# Shaping a minibinder for a lachrymatory-factor synthase-like protein

The target, a lachrymatory-factor synthase-like protein from Impatiens glandulifera: MANIEVAEQKRWEGTTKSKINGVSKDRVWPFLADFFNWQTIFLAIESSVGVEGISGEIVCVRKVVLKPEASLGWEGKYSRWGFEKLVEIDHIRKWMRYEVLDNTFGCNNYEATITLLPLEGNSEGSELVWSFSLDPVEDGRSLDTMIAAYKANLESVSARVEQLFGIEENK

The starting binder, 81 residues long: MEEGLTEEERLEAVLRRLMMNKMRRLYELGLKGMSPEEQRKVLRRYLELYVAREPPRVQRIFDRVFDEVYEEFRREVEARR

Backbone model:
């Protein structure tokens, strides 16, 4: 009868969110759209260098190198790098979608969407939403571990953007 | 010819061009409409992060030339209206 494909790989999917206080999505957007410069706002990124195209325009490709400590439980002592292609971007609605190509992160068929939303009840704030999908990782990491690490990274992005705009810490 | 240029002068020329290009790009992507003073603050903080991984001499050049490059950028923006 219908094989529901226990043999088919179940995709890993995750969504994480972080609030950015005091900075509207329109003001946050240029730092995300500057695809070849994410190391300035993503703590885990060592470098994010353009290898094809123009930053923030489709189609463009960057080479990302992660800091050693950004392994998300991976105990590799080697540089982690990946080529990532910006495949869709909406500068009006403030979202983008990118794919990870050749990489050492353990990611296969990886796709992510990054969206900026208005913060509910606060016209001067925004919410950063990061959704991803990939084939299950075969190196012993769990999806829950990856989601937790992504959330921590997003919170650091929010803090960095707040710092750029001179926003006090939440106290 | 560049026979008269020191390494520092070459670094400065590259850094100035890079800073100008970043200012232009960020302005186009979403910093239009901010006051010039707030643009200056945000751009300075961003570029400090951008050069933060460079040797100290590059950071010193950045500190010395930022105001001049920013004013050049503002003149370019004002000329376009």
């Amino acid at each position: 009868m219908a094989n529901i494909e226990v043999a088919e790989q179940k995709r890993w999917e995750g969504t994480t969110k972080s609030k950015i206080n005091g900075v509207s999505k329109d003001r946050v957007w240029p730092f995300l759209a500057d695809f070849f410069n994410w190391q300035t706002i993503f703590l885990a990124i060592e470098s994010s260098v353009g290898v094809e195209g123009i930053s923030g325009e489709i189609v463009c490709v960057r080479k990302v190198v992660l800091k050693p400590e950004a392994s998300l439980g991976w105990e590799g002592k080697y540089s982690r790098w990946g080529f990532e292609k910006l495949v869709e971007i909406d500068h009006i609605r403030k979202w983008m979608r990118y794919e990870v190509l050749d990489n050492t992160f353990g990611c296969n068929n990886y796709e992510a969407t990054i969206t900026l939303l208005p913060l509910e009840g606060n016209s001067e704030g925004s919410e950063l939403v990061w959704s991803f999908s990939l084939d299950p990782v075969e190196d012993g990491r769990s999806l829950d571990t990856m989601i937790a690490a992504y959330k921590a990274n997003l919170e650091s992005v929010s803090a960095r953007v707040e710092q750029l705009f001179g926003i006090e810490e939440n106290k | 010819m560049e026979e008269g240029l020191t390494e520092e002068e070459r670094l400065e020329a590259v850094l100035r061009r890079l800073m100008m290009n970043k200012m232009r790009r960020l302005y186009e992507l979403g910093l239009k409409g901010m006051s010039p003073e707030e643009q200056r603050k945000v751009l300075r903080r961003y570029l400090e992060l951008y050069v933060a991984r460079e040797p100290p001499r590059v950071q010193r050049i950045f500190d010395r030339v930022f105001d001049e490059v920013y004013e050049e950028f503002r003149r370019e923006v004002e000329a376009r209206r």

The target site has a hydrophobic patch made of Pro30, Phe31, Leu164 and Phe165, bordered by the polar Arg27, Asp34, Asn37, Thr40 and Glu46. The binder meets it mainly with its first two helices and the loop between them. All structures and binding effects here are computed rather than measured, so an experiment could disagree.

Each round mutates the parent sequence, meaning the best binder so far.

## The connecting loop and the helices around it

True or false: mutating Met34 to Gln in the loop and Tyr70 to Phe in helix 3 weakens binding. False; predicted binding is tighter, and this becomes the parent sequence. Met34 touches the target's Arg27 and Phe165, whereas Gln reaches only Arg27. Position 70 makes no lasting contact either way. Elsewhere, binder Leu26 and Leu29 settle against target Asp34, while a salt bridge and backbone hydrogen bonds disappear. These mixed changes do not explain the gain.

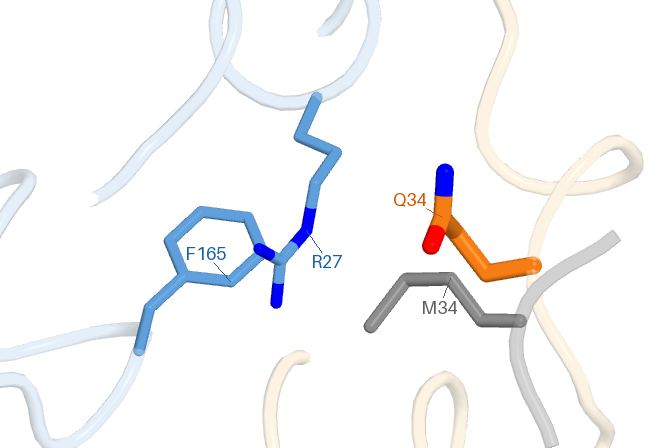
Met34 to Gln near target Arg27 and Phe165, with the old side chain gray, the new one orange and target residues blue. The close-ups each come from a single predicted structure, whose polar contacts are dashed; the description keeps to bonds found in a majority of the models.

Is binding preserved with Arg25 to Phe in helix 1 and Gln34 back to Met? Preserved and improved, the prediction says, and both carry forward. Arg25 gives up a salt bridge to target Glu57 and a hydrogen bond to the backbone of target Ser55. Phe instead lies against the target's Ala33 and Asp34, while Met34 regains target Phe165. Added packing may outweigh exposed polar bonds, though either mutation could be responsible.

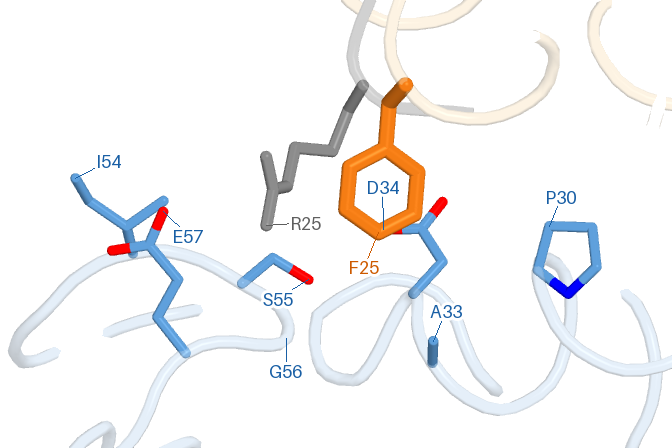
Arg25 to Phe near target Ala33, Asp34, Ser55 and Glu57.

Which binds more strongly, the parent sequence or a helix 2 variant with Tyr46 to Lys and Tyr50 to Thr? The parent, by a wide predicted margin. Tyr46 rests on the target's Phe31, Thr40 and Leu164 and hydrogen-bonds to its Asp34 and Asn37, and Tyr50 also touches Asn37. The variant cannot be placed reliably on the target. Presumably neither replacement supplies tyrosine's combination of a broad ring and a far-reaching hydroxyl.

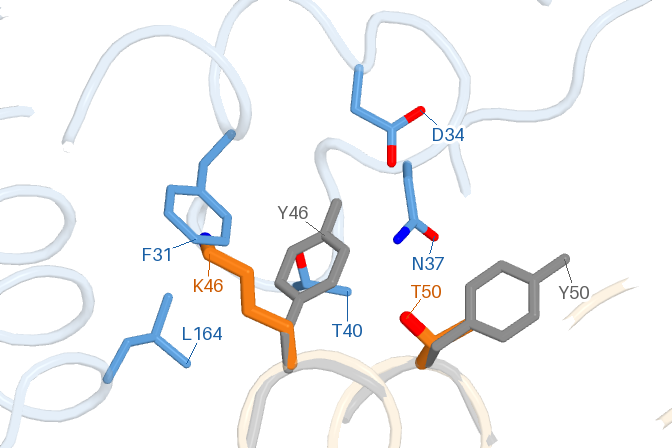
Tyr46 to Lys and Tyr50 to Thr, overlaid on the parent's pose near target Phe31, Asp34, Asn37, Thr40 and Leu164.

True or false: Phe25 to Gln, with Leu31 to Met in the loop, loosens binding. True, predicted binding is weaker, and the parent stays. Gln only grazes the target's Asp34 and Ser55, and position 31 shifts from target Phe165 to Pro30. Losing hydrophobic packing at either position could account for the decline.

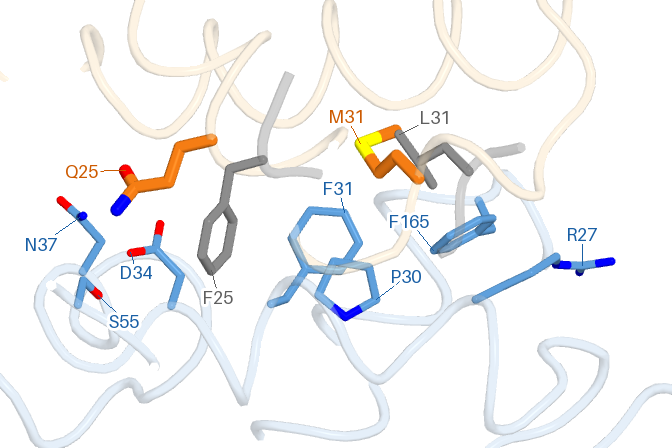
Phe25 to Gln and Leu31 to Met near target Pro30, Asp34, Ser55 and Phe165.

## Along helices 1 and 2

Is binding preserved with Gln39 to Leu in helix 2? Yes, and it is predicted to improve, so Leu39 joins the parent sequence. Neither side chain has a steady contact with the target. However, binder Leu31 gains the target's Pro30 and Phe31, while binder Val42 loses that Phe31. This lone mutation seems to act indirectly, perhaps by firming up the binder's own packing and repositioning the loop.

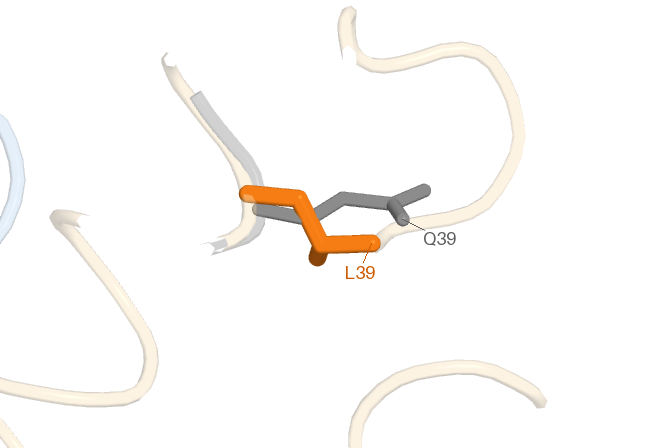
Gln39 to Leu, with no target residue near enough to draw.

Rank Val14 to Ala, in helix 1, against the parent sequence: which binds more strongly? Neither; they are computed to be about equal, and Val14 stays. Both side chains lack a lasting target contact. Binder Tyr50 picks up target Thr40, with no evident benefit.

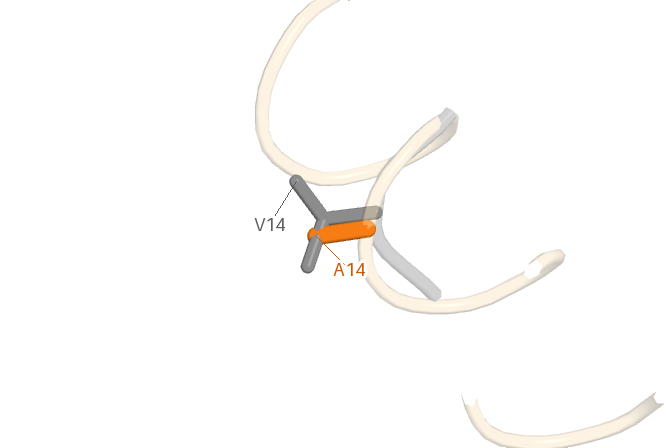
Val14 to Ala, with no target residue within drawing range.

True or false: Gly30 to Lys, in the loop just after helix 1, weakens binding. True, and the predicted loss is large, so Gly30 stays. Its backbone hydrogen-bonds to target Arg27, whereas the variant finds no dependable binding position. Glycine can adopt backbone angles that other residues resist, and this turn may need them.

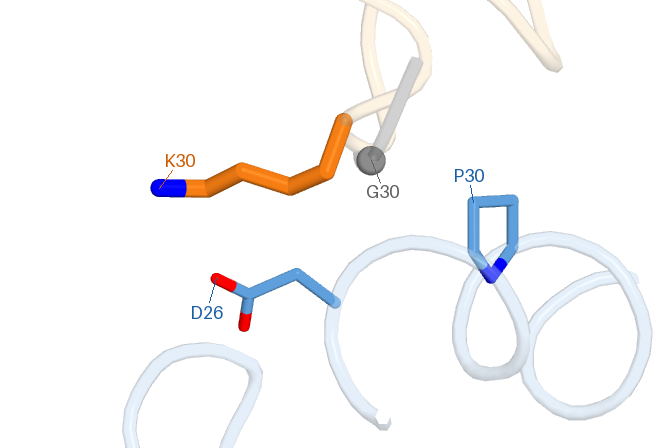
Gly30 to Lys near target Asp26 and Pro30.

Does binding survive Met19 to Leu in helix 1? Yes, predicted binding is essentially unchanged, and the parent is kept. One hydrophobic side chain replaces another, and neither holds on to the target.

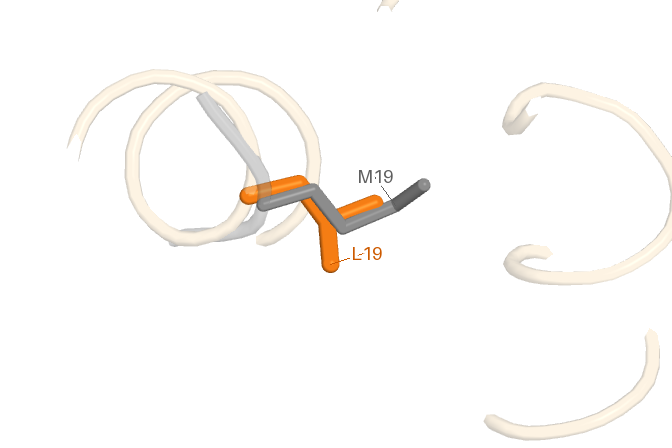
Met19 to Leu, with no target residue close enough to show.

Which ranks higher, the parent sequence or Lys22 to Thr in helix 1 with Leu47 to Phe in helix 2? Neither; their modelled binding is about the same, so the parent stays. Thr gives up the salt bridge from Lys22 to target Asp34, and position 47 has no steady contact before or after. The bridge appears dispensable, perhaps because water competes well for exposed charges.

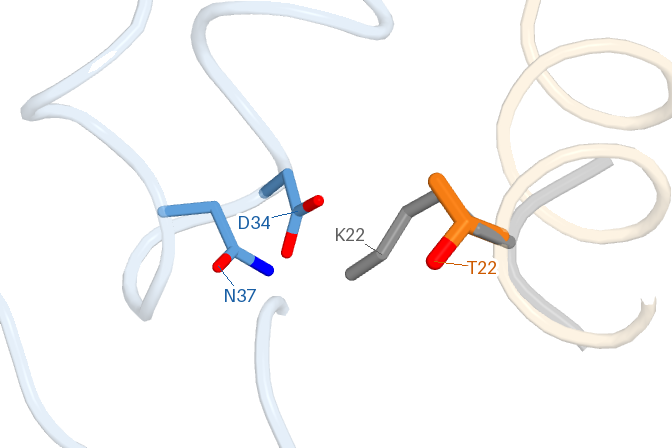
Lys22 to Thr near target Asp34 and Asn37.

## The target's polar border

True or false: Lys22 to Ala, with Gly33 to Asp in the loop, reduces binding. False; the variant is predicted to bind more tightly and becomes the parent sequence. Ala drops the bridge to target Asp34, but Asp33 forms one with target Arg27, which glycine only brushes. Binder Tyr50 gains hydrogen bonds to the target's Asp34 and Asn37, although the loop loses its backbone bonds to Arg27. The new charge pair may help, as may the room left by lysine, and this round cannot separate the two.

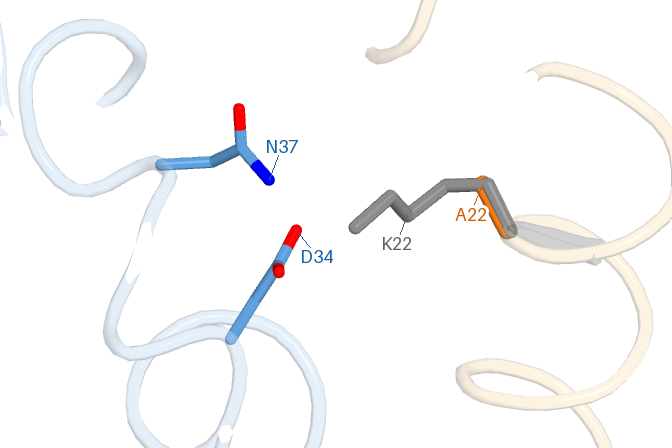
Lys22 to Ala near target Asp34 and Asn37.

Is binding preserved with Leu26 to Asp in helix 1 and Tyr50 to Thr? No, it is predicted to fall sharply, and neither is kept. In the parent, Leu26 covers the target's Pro30 and Phe31, and Tyr50 engages its Asp34, Asn37 and Thr40. The variant has no trustworthy docked arrangement. Burying a charge on that hydrophobic patch is probably costly, and Thr may be too short to replace tyrosine.

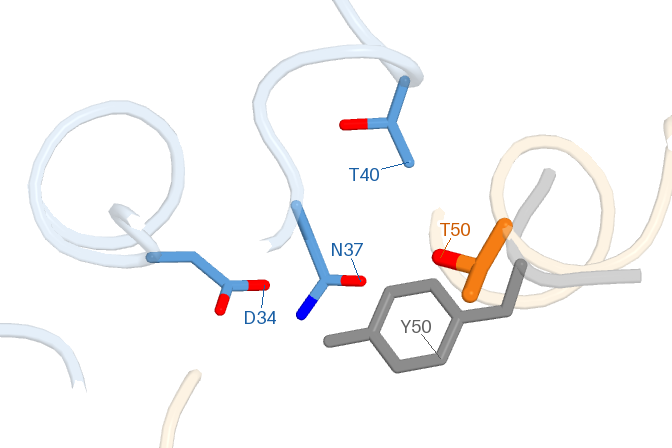
Tyr50 to Thr, overlaid on the parent's pose near target Asp34, Asn37 and Thr40.

## In and around the hydrophobic patch

Rank Gly30 to Gln, with Val42 to Met in helix 2, against the parent sequence: which binds more strongly? The parent is predicted to be far stronger and stays. Gln merely skims target Asp26. Met keeps valine's contact with target Phe165 and adds Phe31, but binder Leu31 loses Phe165. The longer side chain may crowd its neighbor, or the loop may again miss its glycine, as the Lys variant suggests.

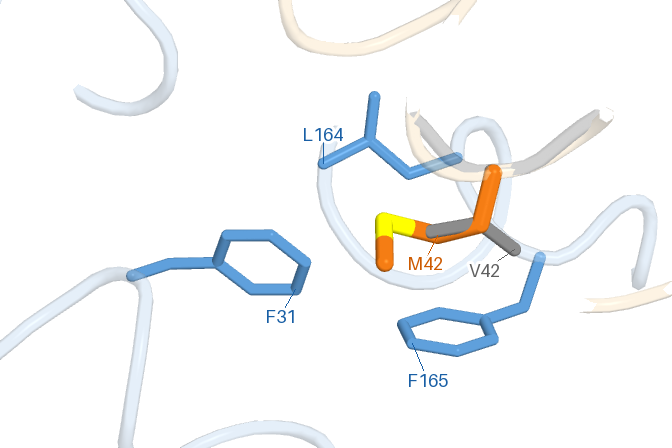
Val42 to Met near target Phe31, Leu164 and Phe165.

True or false: Leu18 to Phe and Leu26 to Met, both in helix 1, weaken binding. True, by a large computed margin, so both are dropped. Phe18 just reaches target Asn37, and Met26 touches the target's Pro30 and Phe31 as leucine does. Binder Tyr46 loses a hydrogen bond to target Thr40. Leucine's branched shape may fit better, but such small contact changes hardly explain so large a loss.

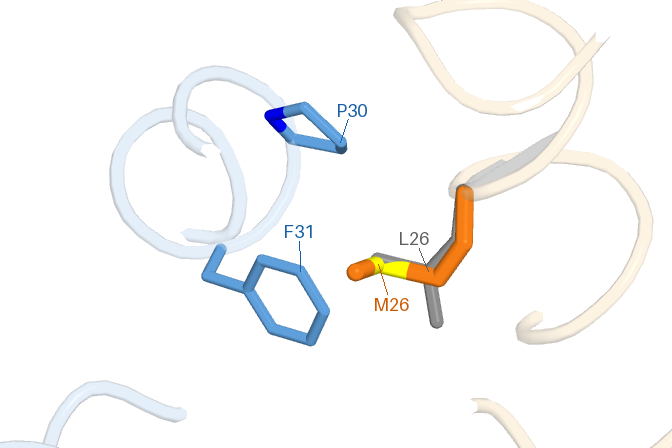
Leu26 to Met near target Pro30 and Phe31.

Is binding preserved with Phe25 to Tyr and Asp33 to Met? No, modelled binding is much reduced, and the parent stands. Tyr retains the ring's packing and adds hydrogen bonds to the target backbone at Ala33 and Ser55. Uncharged Met, though, cannot keep the salt bridge to target Arg27, and binder Leu31 slips off target Phe165. The lost bridge is a plausible cause, but Tyr may contribute too.

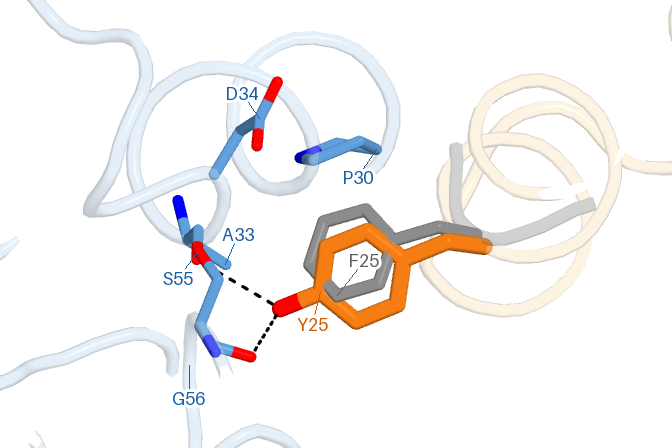
Phe25 to Tyr near target Ala33, Asp34 and Ser55.

Which binds more strongly, the parent sequence or Leu31 to His with Arg45 to Thr in helix 2? The prediction heavily favors the parent, which is kept. Leu31 nestles among the target's Arg27, Pro30 and Phe165, while Arg45 lies along target Leu164 and hydrogen-bonds to its backbone. The variant's placement is too uncertain to read contacts from. His may be too polar for its niche, Thr too short for its partner, or both.

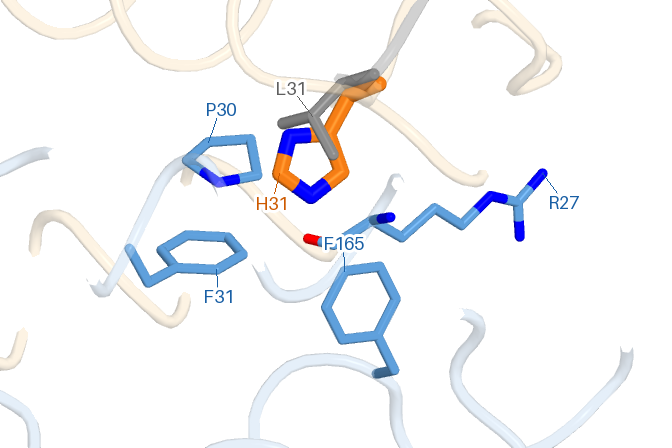
Leu31 to His, overlaid on the parent's pose near target Arg27, Pro30, Phe31 and Phe165.

True or false: Phe25 to Tyr with Leu26 to Phe loosens binding. True; it is expected to be far weaker, and neither carries forward. Tyr25 hydrogen-bonds to the target backbone at Pro30 and Asp34, and Phe26 keeps leucine's partners. Yet binder Leu31 loses target Pro30, and binder Tyr46 and Tyr50 lose hydrogen bonds to target Thr40 and Asp34, respectively. The extra bulk may push the surrounding interface out of register.

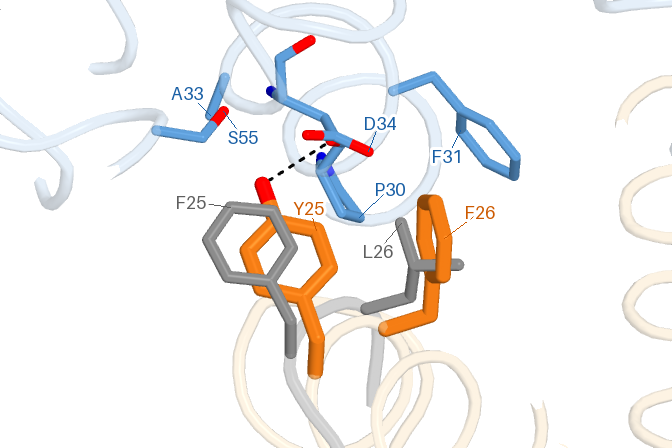
Phe25 to Tyr and Leu26 to Phe near target Pro30, Phe31, Ala33 and Asp34.

Does binding survive Arg45 to Asp and Tyr46 to Arg? No, it is predicted to drop steeply, and the parent stays. Both original residues lean on target Leu164, and Tyr46 also engages the target's Phe31, Asp34 and Thr40. No convincing bound structure emerges for the variant. As with Lys earlier, a flexible, charged chain at position 46 probably substitutes poorly for a ring, though neither is tested alone.

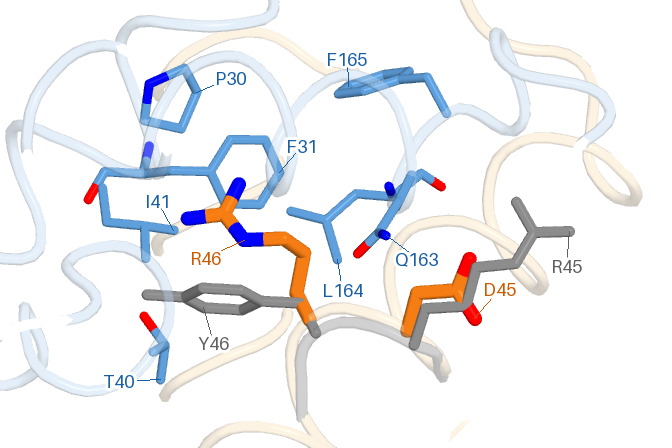
Arg45 to Asp and Tyr46 to Arg, overlaid on the parent's pose near target Phe31, Thr40 and Leu164.

## The whole interface

The best design overall: MEEGLTEEERLEAVLRRLMMNAMRFLYELGLKDMSPEELRKVLRRYLELYVAREPPRVQRIFDRVFDEVFEEFRREVEARR

It carries Lys22 to Ala, Arg25 to Phe, Gly33 to Asp, Gln39 to Leu and Tyr70 to Phe. It is predicted to bind far better than the starting binder, with a confidently modelled interface.

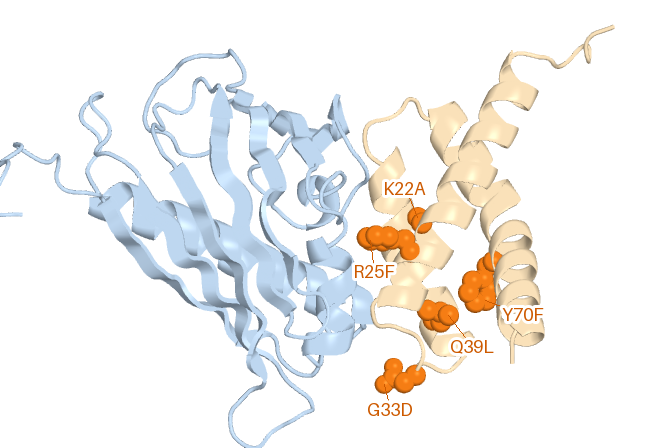
The final complex, with the target pale blue, the binder pale orange and side chains that differ from the start as orange spheres.

So what does this target want? The predictions favor hydrophobic cover for its Pro30, Phe31 and Phe165, supplied by binder Leu26, Leu29, Leu31, Met34 and Val42. Binder Phe25 packs alongside, and Leu39 appears to help indirectly. They also favor tyrosines at binder positions 46 and 50, whose rings pack while their hydroxyls can reach the target's Asp34, Asn37 and Thr40.

At the border, the favored design pairs binder Asp33 with target Arg27, binder Arg45 with the backbone of target Leu164, and binder Arg53, never mutated here, with target Glu46. A salt bridge from binder position 22 appears unnecessary.

The predictions argue against replacing binder Gly30, placing charges at positions 26 or 46, or shortening Tyr50. Even variants with Met or Phe at 26, or Tyr at 25, fare poorly, so neither extra bulk nor new hydrogen bonds guarantee a gain. Of these warnings, only the one about Gly30 rests on a lone mutation; the others are inferred from pairs.